# Mutating a nanobody against a DUF3343 domain-containing protein

The target, a DUF3343 domain-containing protein from Oscillospiraceae: MRSKEPRLVISFHTTAEAMATERLCRQNGLEGKLISVPRSITSDCGLAWSAPASLRETLETLLNRHAVEAAGYHELLL

The starting nanobody, numbered sequentially along its chain: QVQLVESGGGSVQAGGSLRLSCAASGSVSRIIAVGWFRQAPGKEREGVAALLTRTGLPYYANSVKGRFTVSLDNAKNTVYLQMNSLKPEDTALYYCAATTGRISSLLDPSSYDYWGQGTQVTVSA

Predicted complex (target, then binder):
């Protein structure tokens, strides 16, 4: 049985932004994966980026630097 | 393989400044992050600052924000840690570390594969 962990979940307006986020993270070696957006989050896009919570500040800055617009940054237990 | 050599440590009075250098050699193109860590006697090694080498994006521990700056000179394959407004609490053995793998935390030693031997920083009151 897997215990829940603190995760950063990034929601998006479009699938293109979710996929751009995955590409940027892979290019920089940042841990994370695409998931189905959790039901607790209202989102236009059904994909979200799940990452370790410790990477929040880094991801906010990285996405802003590359003009990837997130719809929200959420810290959840998943 | 990656080799890391730190330099620039020394003794300084509180309020002073030091600049540490971490020269990388070997498979340096594979490095995706460089971190600075420190360990004081009787304490666990803790992350101080880190840099994503592909973007130049820095990250800092709260205890050093505004005082320390990490930067990269790609031509010299060298990462610097500029330490200003030093406090006695900053006294420690400082290590440079690098990873070519995936990063789950920029300030967690377990994310880093390669380590230097360390350089001592001593800050007197």

All structures and outcomes here are computed predictions, with no laboratory measurement behind them.

## 1. T55R and S104G

Do T55R and S104G together weaken or strengthen the binder's predicted grip on the target?

They weaken it greatly. In the parent sequence, here the starting nanobody, the backbone of Thr55 in CDR2 hydrogen bonds to target Arg65, and that of Ser104 in CDR3 to target Ser54. The mutant cannot be placed reliably on the target. A large, positive arginine may sit badly beside target Arg65, and glycine may loosen CDR3, but the two effects cannot be separated.

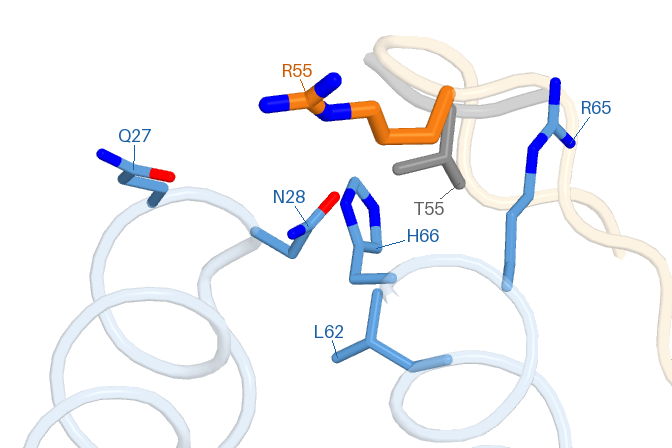
T55R near target Gln27, Asn28, Leu62, Arg65 and His66, with the old side chain gray, the new one orange and target residues blue. Only one of the repeated predictions is pictured each time, with dashes for its possible hydrogen bonds; only those that persist from model to model count as bonds in the text.

## 2. L52F

Which tag fits the prediction for L52F: better, worse or tie?

Worse, by a wide margin. Binder Leu52 in CDR2 rests against target Asn28 and Leu30, whereas the phenylalanine design has no dependable bound structure. Both side chains are hydrophobic, so the likely trouble is shape: a broad, rigid ring may not fit where a branched leucine does.

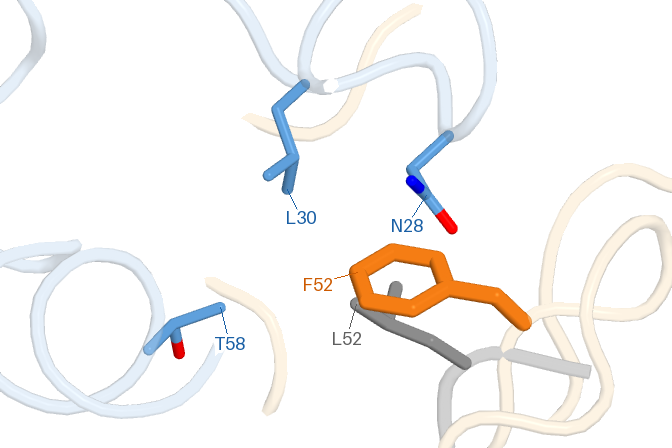
L52F with target Asn28, Leu30 and Thr58.

## 3. R102K

Is R102K likely to be harmful to binding?

No, it is predicted to be about neutral. Binder Arg102 in CDR3 forms a salt bridge with target Glu31. Lysine only grazes Glu31 and Gly29, and binder Ile103 stops packing against that glycine. The salt bridge therefore seems dispensable, at least when a long, positive side chain remains. With no gain, the parent sequence keeps arginine.

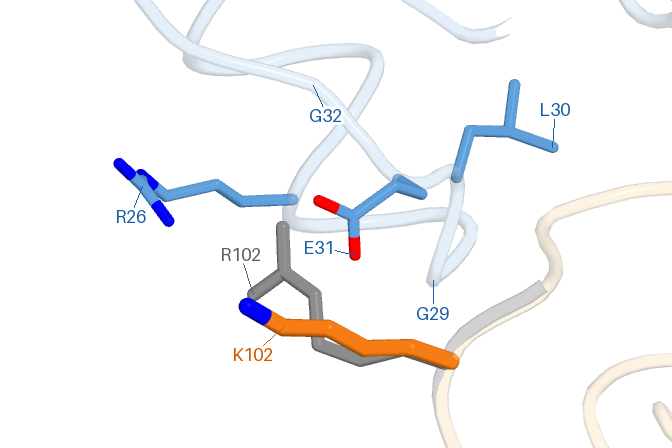
R102K with target Arg26, Gly29, Leu30, Glu31 and Gly32.

## 4. R102H and L106Y

Is predicted binding lower or higher after R102H and L106Y?

Much lower. These CDR3 mutations replace Arg102, which pairs with target Glu31, and Leu106, which leans on Thr58 in a target helix. No trustworthy complex emerges. Histidine is shorter than arginine and mostly uncharged, while tyrosine may crowd the helix. Either or both could be responsible.

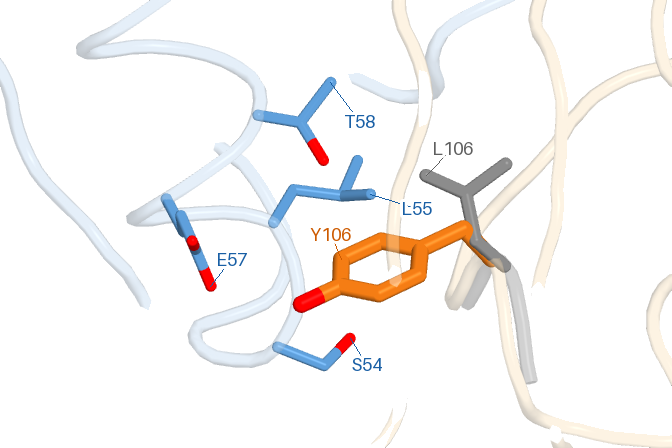
L106Y with target Ser54, Leu55, Glu57 and Thr58.

## 5. T55W

Does T55W loosen or tighten the modelled hold on the target?

It loosens it considerably, although contacts are gained. Binder Trp55 keeps threonine's backbone bond to target Arg65, adds a hydrogen bond to Asn28 and lies against His66. Binder Ser104 also settles against target Pro52.

However, binder Arg54 trades its hydrogen bond to the backbone of target Gln27 for simple packing, and binder Ile103 loses its packing on target Gly29. The bulky ring probably makes its own contacts by pushing the rest of the interface out of position.

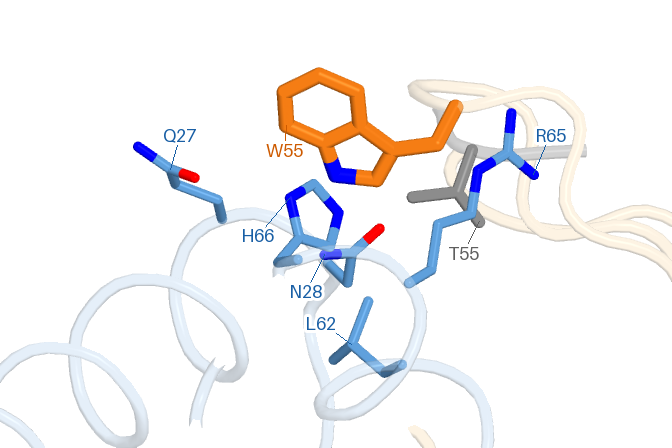
T55W with target Gln27, Asn28, Leu62, Arg65 and His66.

## 6. L57S and S104P

Should the design with L57S and S104P be tagged better, worse or tie in predicted binding?

Far worse. Binder Leu57 in CDR2 covers Thr61, Leu62 and Arg65 on a target helix, while the small, polar serine only brushes the last two. In CDR3, Pro104 retains serine's backbone bond to target Ser54. Lost hydrophobic packing is the visible change, but proline also restricts the loop's shape, so this design alone cannot divide the blame.

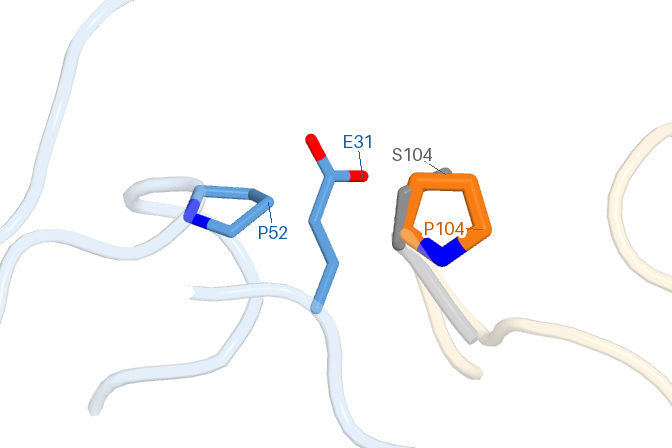
S104P with target Glu31 and Pro52.

## 7. L57H

Is L57H expected to harm binding?

Yes, it is likely harmful. Histidine stays against target Arg65 and hydrogen bonds to His66, but gives up leucine's packing on Thr61 and Leu62. Nearby, the backbone of binder Pro58 bonds to target Arg65, and binder Tyr59 meets target Thr58 and Thr61.

Meanwhile, binder Leu52 leaves target Leu30, and binder Arg54 and Thr55 lose their bonds to target Gln27 and Arg65, respectively. A polar ring appears to rearrange CDR2 in a way that the new contacts do not repay.

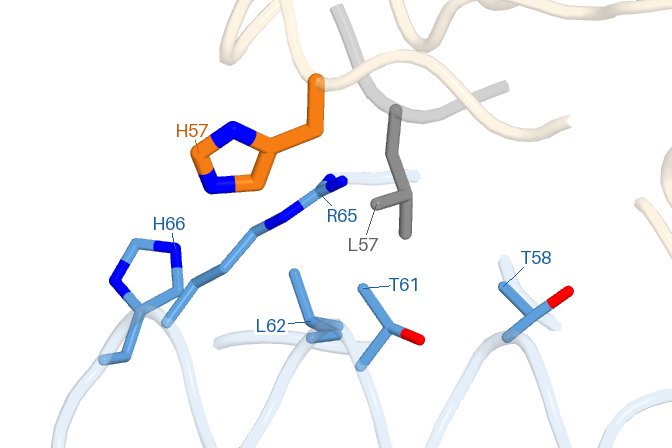
L57H with target Thr58, Thr61, Leu62, Arg65 and His66.

## 8. R102V and S104G

Do R102V and S104G leave computed binding lower or higher?

Substantially lower. Binder Val102 touches target Glu31 but has no charge to pair with it. Binder Gly104 preserves the backbone bond to target Ser54, and binder Leu52 loses its packing on target Leu30. The missing charge, a more flexible CDR3 or both may explain the drop.

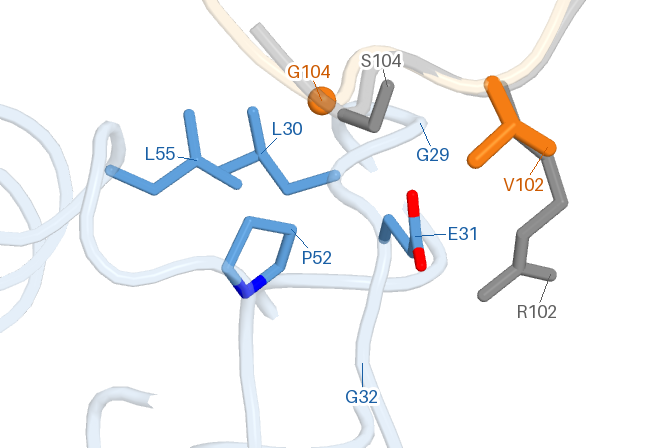
S104G and R102V with target Gly29, Leu30, Glu31, Gly32, Pro52 and Leu55.

## 9. R102Y

Does R102Y weaken or strengthen the predicted grip?

It weakens it sharply. Binder Tyr102 lies against target Gly29, and the salt bridge to Glu31 is gone. Lysine also loses that bridge, at no evident cost, so the bridge alone is not the explanation. A flexible, positive side chain probably suits the surroundings of this glutamate better than a neutral ring, which also fits the histidine and valine designs.

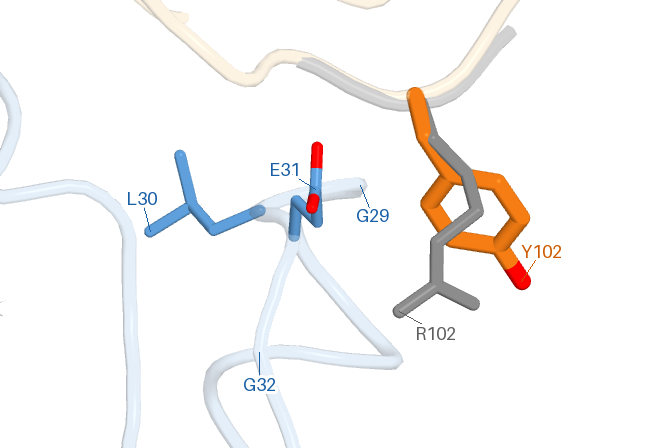
R102Y with target Gly29, Leu30, Glu31 and Gly32.

## 10. G101L

Is the predicted verdict on G101L better, worse or tie?

Worse. Binder Gly101 in CDR3 has only a glancing contact with target Gly29, and leucine does no more. The only other change is added packing between binder Ser104 and target Pro52, so the contacts do not explain the loss. The loop may need a backbone shape that glycine adopts more easily.

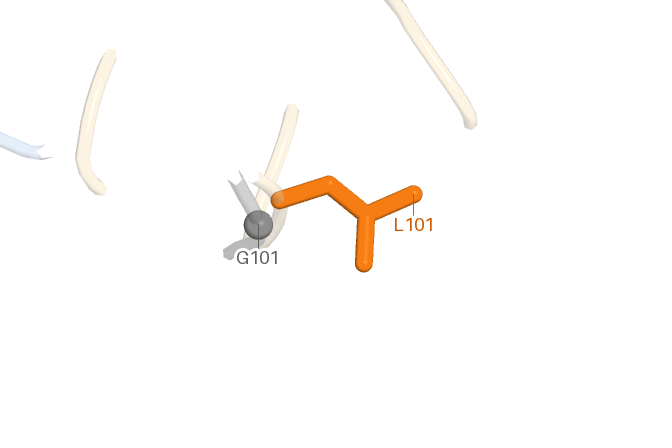
G101L, with no target residue close enough to be drawn.

## 11. L57S

Is L57S on its own likely to hurt binding?

Yes, the prediction is weaker binding. Binder Ser57 touches and hydrogen bonds to target Arg65 but no longer covers Thr61 and Leu62. Binder Thr55 swaps its backbone bond to target Arg65 for a bond to Asn28, binder Tyr59 reaches target Thr58, and binder Arg54 releases the backbone of target Gln27.

As with histidine, polar contacts seem a poor substitute for leucine's packing. The loss is milder than in design 6, suggesting that S104P adds harm there.

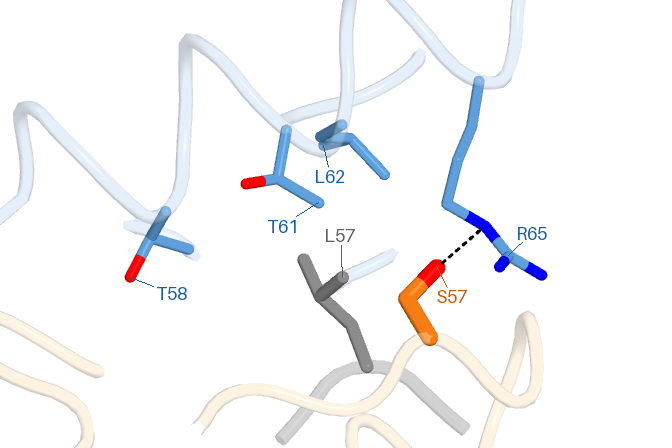
L57S with target Thr58, Thr61, Leu62 and Arg65.

## 12. R54S

Is modelled binding lower or higher after R54S?

Far lower. Binder Arg54 in CDR2 hydrogen bonds to the backbone of Gln27, near the end of a target helix. With serine, the binder's placement becomes uncertain. Helix ends of this kind expose backbone carbonyls that suit a long, positive hydrogen bond donor, and serine is probably too short to reach.

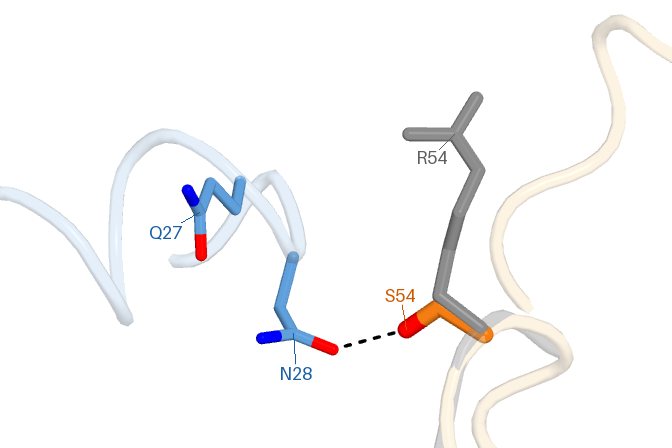
R54S with target Gln27 and Asn28.

## 13. I32L

Does I32L loosen or tighten the predicted hold on the target?

It tightens it, and this design becomes the parent sequence. Binder Ile32 in CDR1 packs against target Gly29, whereas leucine only skims Gln27, Asn28 and Gly29. The salt bridge from binder Arg102 to target Glu31 also disappears. These contacts do not account for the gain. Leucine branches farther from the backbone than isoleucine, which might let the loops settle more comfortably.

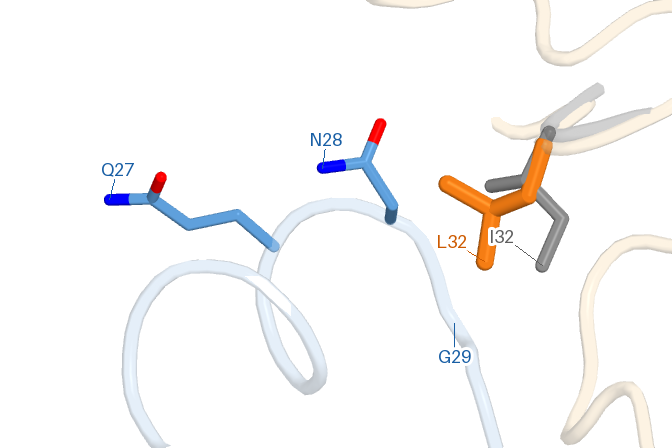
I32L with target Gln27, Asn28 and Gly29.

## 14. Y59W and L106N

Against the new parent sequence, how should Y59W with L106N be tagged: better, worse or tie?

Worse, by prediction. In CDR2, Trp59 extends tyrosine's packing on target Glu57 to Thr58. In CDR3, Asn106 hydrogen bonds to that threonine where leucine packs against it. Binder Leu57, which touches target Thr58 in this parent sequence, loses that contact. The larger ring may displace its neighbor, or asparagine may poorly replace a hydrophobic contact; neither mutation is tested alone.

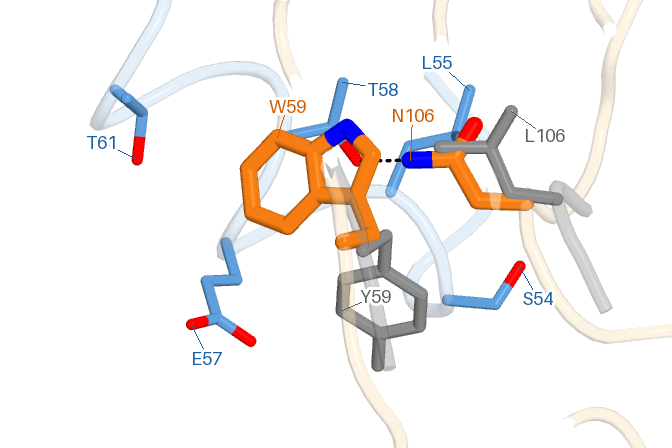
Y59W and L106N with target Ser54, Leu55, Glu57, Thr58 and Thr61.

## 15. R54G and S105P

Are R54G and S105P likely to be harmful to binding?

Yes, they are predicted to be very harmful, and the complex has no reliable arrangement. Glycine removes the binder side chain that bonds to the backbone of target Gln27. Proline replaces binder Ser105 in CDR3, which lies only lightly against target Ser54 and Leu55. Given the R54S result, losing arginine could be enough, leaving proline's effect unknown.

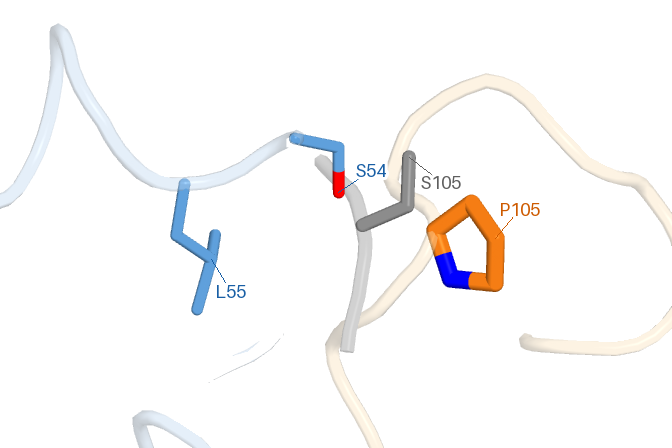
S105P with target Ser54 and Leu55.

## 16. L57R and G101R

Is expected binding lower or higher with L57R and G101R?

Much lower, with no convincing bound structure. In the parent sequence, binder Leu57 packs against target Thr58, Thr61 and Arg65, while binder Gly101 just grazes target Gly29. Arginine at 57 may be repelled by target Arg65, and at 101 it may hinder the loop. Other single mutations at both positions are unfavorable, so both could contribute.

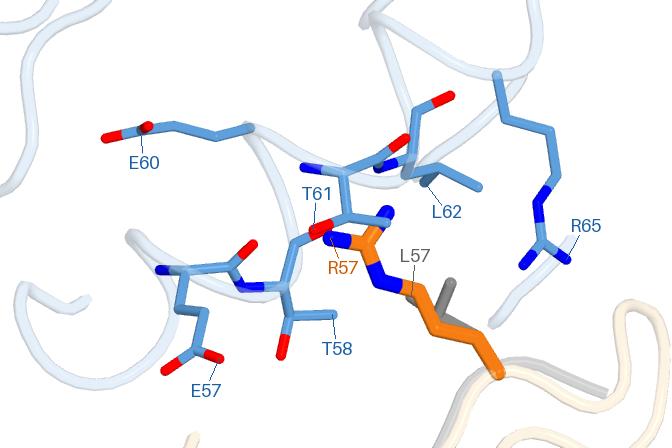
L57R, laid onto the earlier design's pose, with target Glu57, Thr58, Glu60, Thr61, Leu62 and Arg65.

## 17. T55V and T99I

Do T55V and T99I weaken or strengthen the computed grip?

They strengthen it, and both are kept. Binder Val55 preserves the backbone bond to target Arg65 and adds packing on Asn28, although binder Leu57 loses its contact with target Thr58. Position 99 in CDR3 has no consistent target contact as either threonine or isoleucine.

Valine resembles threonine with a methyl in place of the hydroxyl, so it plausibly adds packing without tryptophan's bulk. Isoleucine could instead help by supporting the loop, and the credit cannot be assigned to either alone.

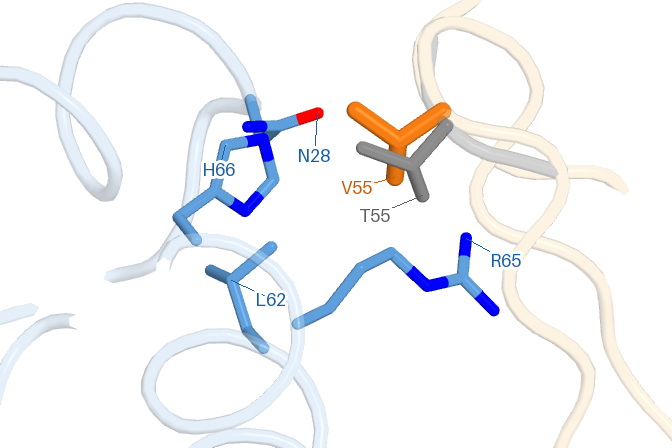
T55V with target Asn28, Leu62, Arg65 and His66.

## What the predictions favor

The best design carries I32L, T55V and T99I, and is predicted to bind better than the starting nanobody through a confidently modelled interface.

Its sequence: QVQLVESGGGSVQAGGSLRLSCAASGSVSRILAVGWFRQAPGKEREGVAALLTRVGLPYYANSVKGRFTVSLDNAKNTVYLQMNSLKPEDTALYYCAAITGRISSLLDPSSYDYWGQGTQVTVSA

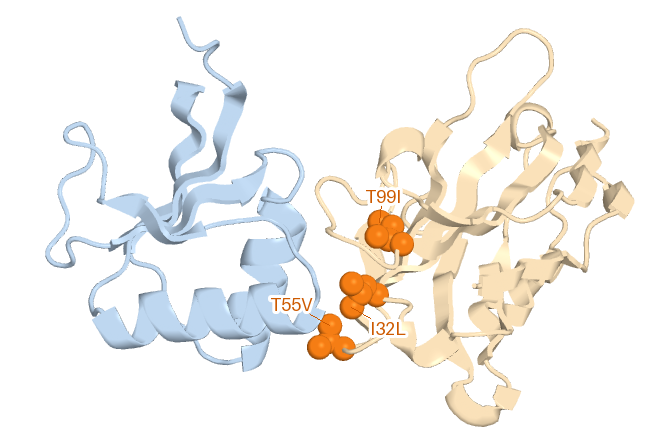
The whole final complex, with the target pale blue, the binder pale orange and side chains that differ from the start as orange spheres.

In CDR2, the predictions favor moderately sized hydrophobic residues: Leu52 against target Leu30, Val55 against target Asn28, and Leu57 against target Thr61 and Leu62. They also favor the long side chain of binder Arg54, bonded to the backbone of target Gln27. Binder Tyr59 and framework Lys65 meet target Glu57 through packing and a salt bridge, respectively, though neither is tested alone.

In CDR3, Ile103 packs on target Gly29 and Leu30 and bonds backbone to backbone with Gly29 and Glu31, but is never varied. Binder Ser104 bonds through its backbone to target Ser54, and binder Leu106 rests on target Thr58. Glycine is preferred at binder position 101, and arginine or lysine at 102, with no need for a fixed salt bridge. In CDR1, leucine is favored over isoleucine at 32, for reasons the contacts leave open.

The predictions disfavor large rings at binder positions 52, 55 and 102, polar residues at 57, and a shortened side chain at 54. Extra contacts are no guarantee of improvement, and the favored changes are conservative ones that leave the existing backbone bonds in place.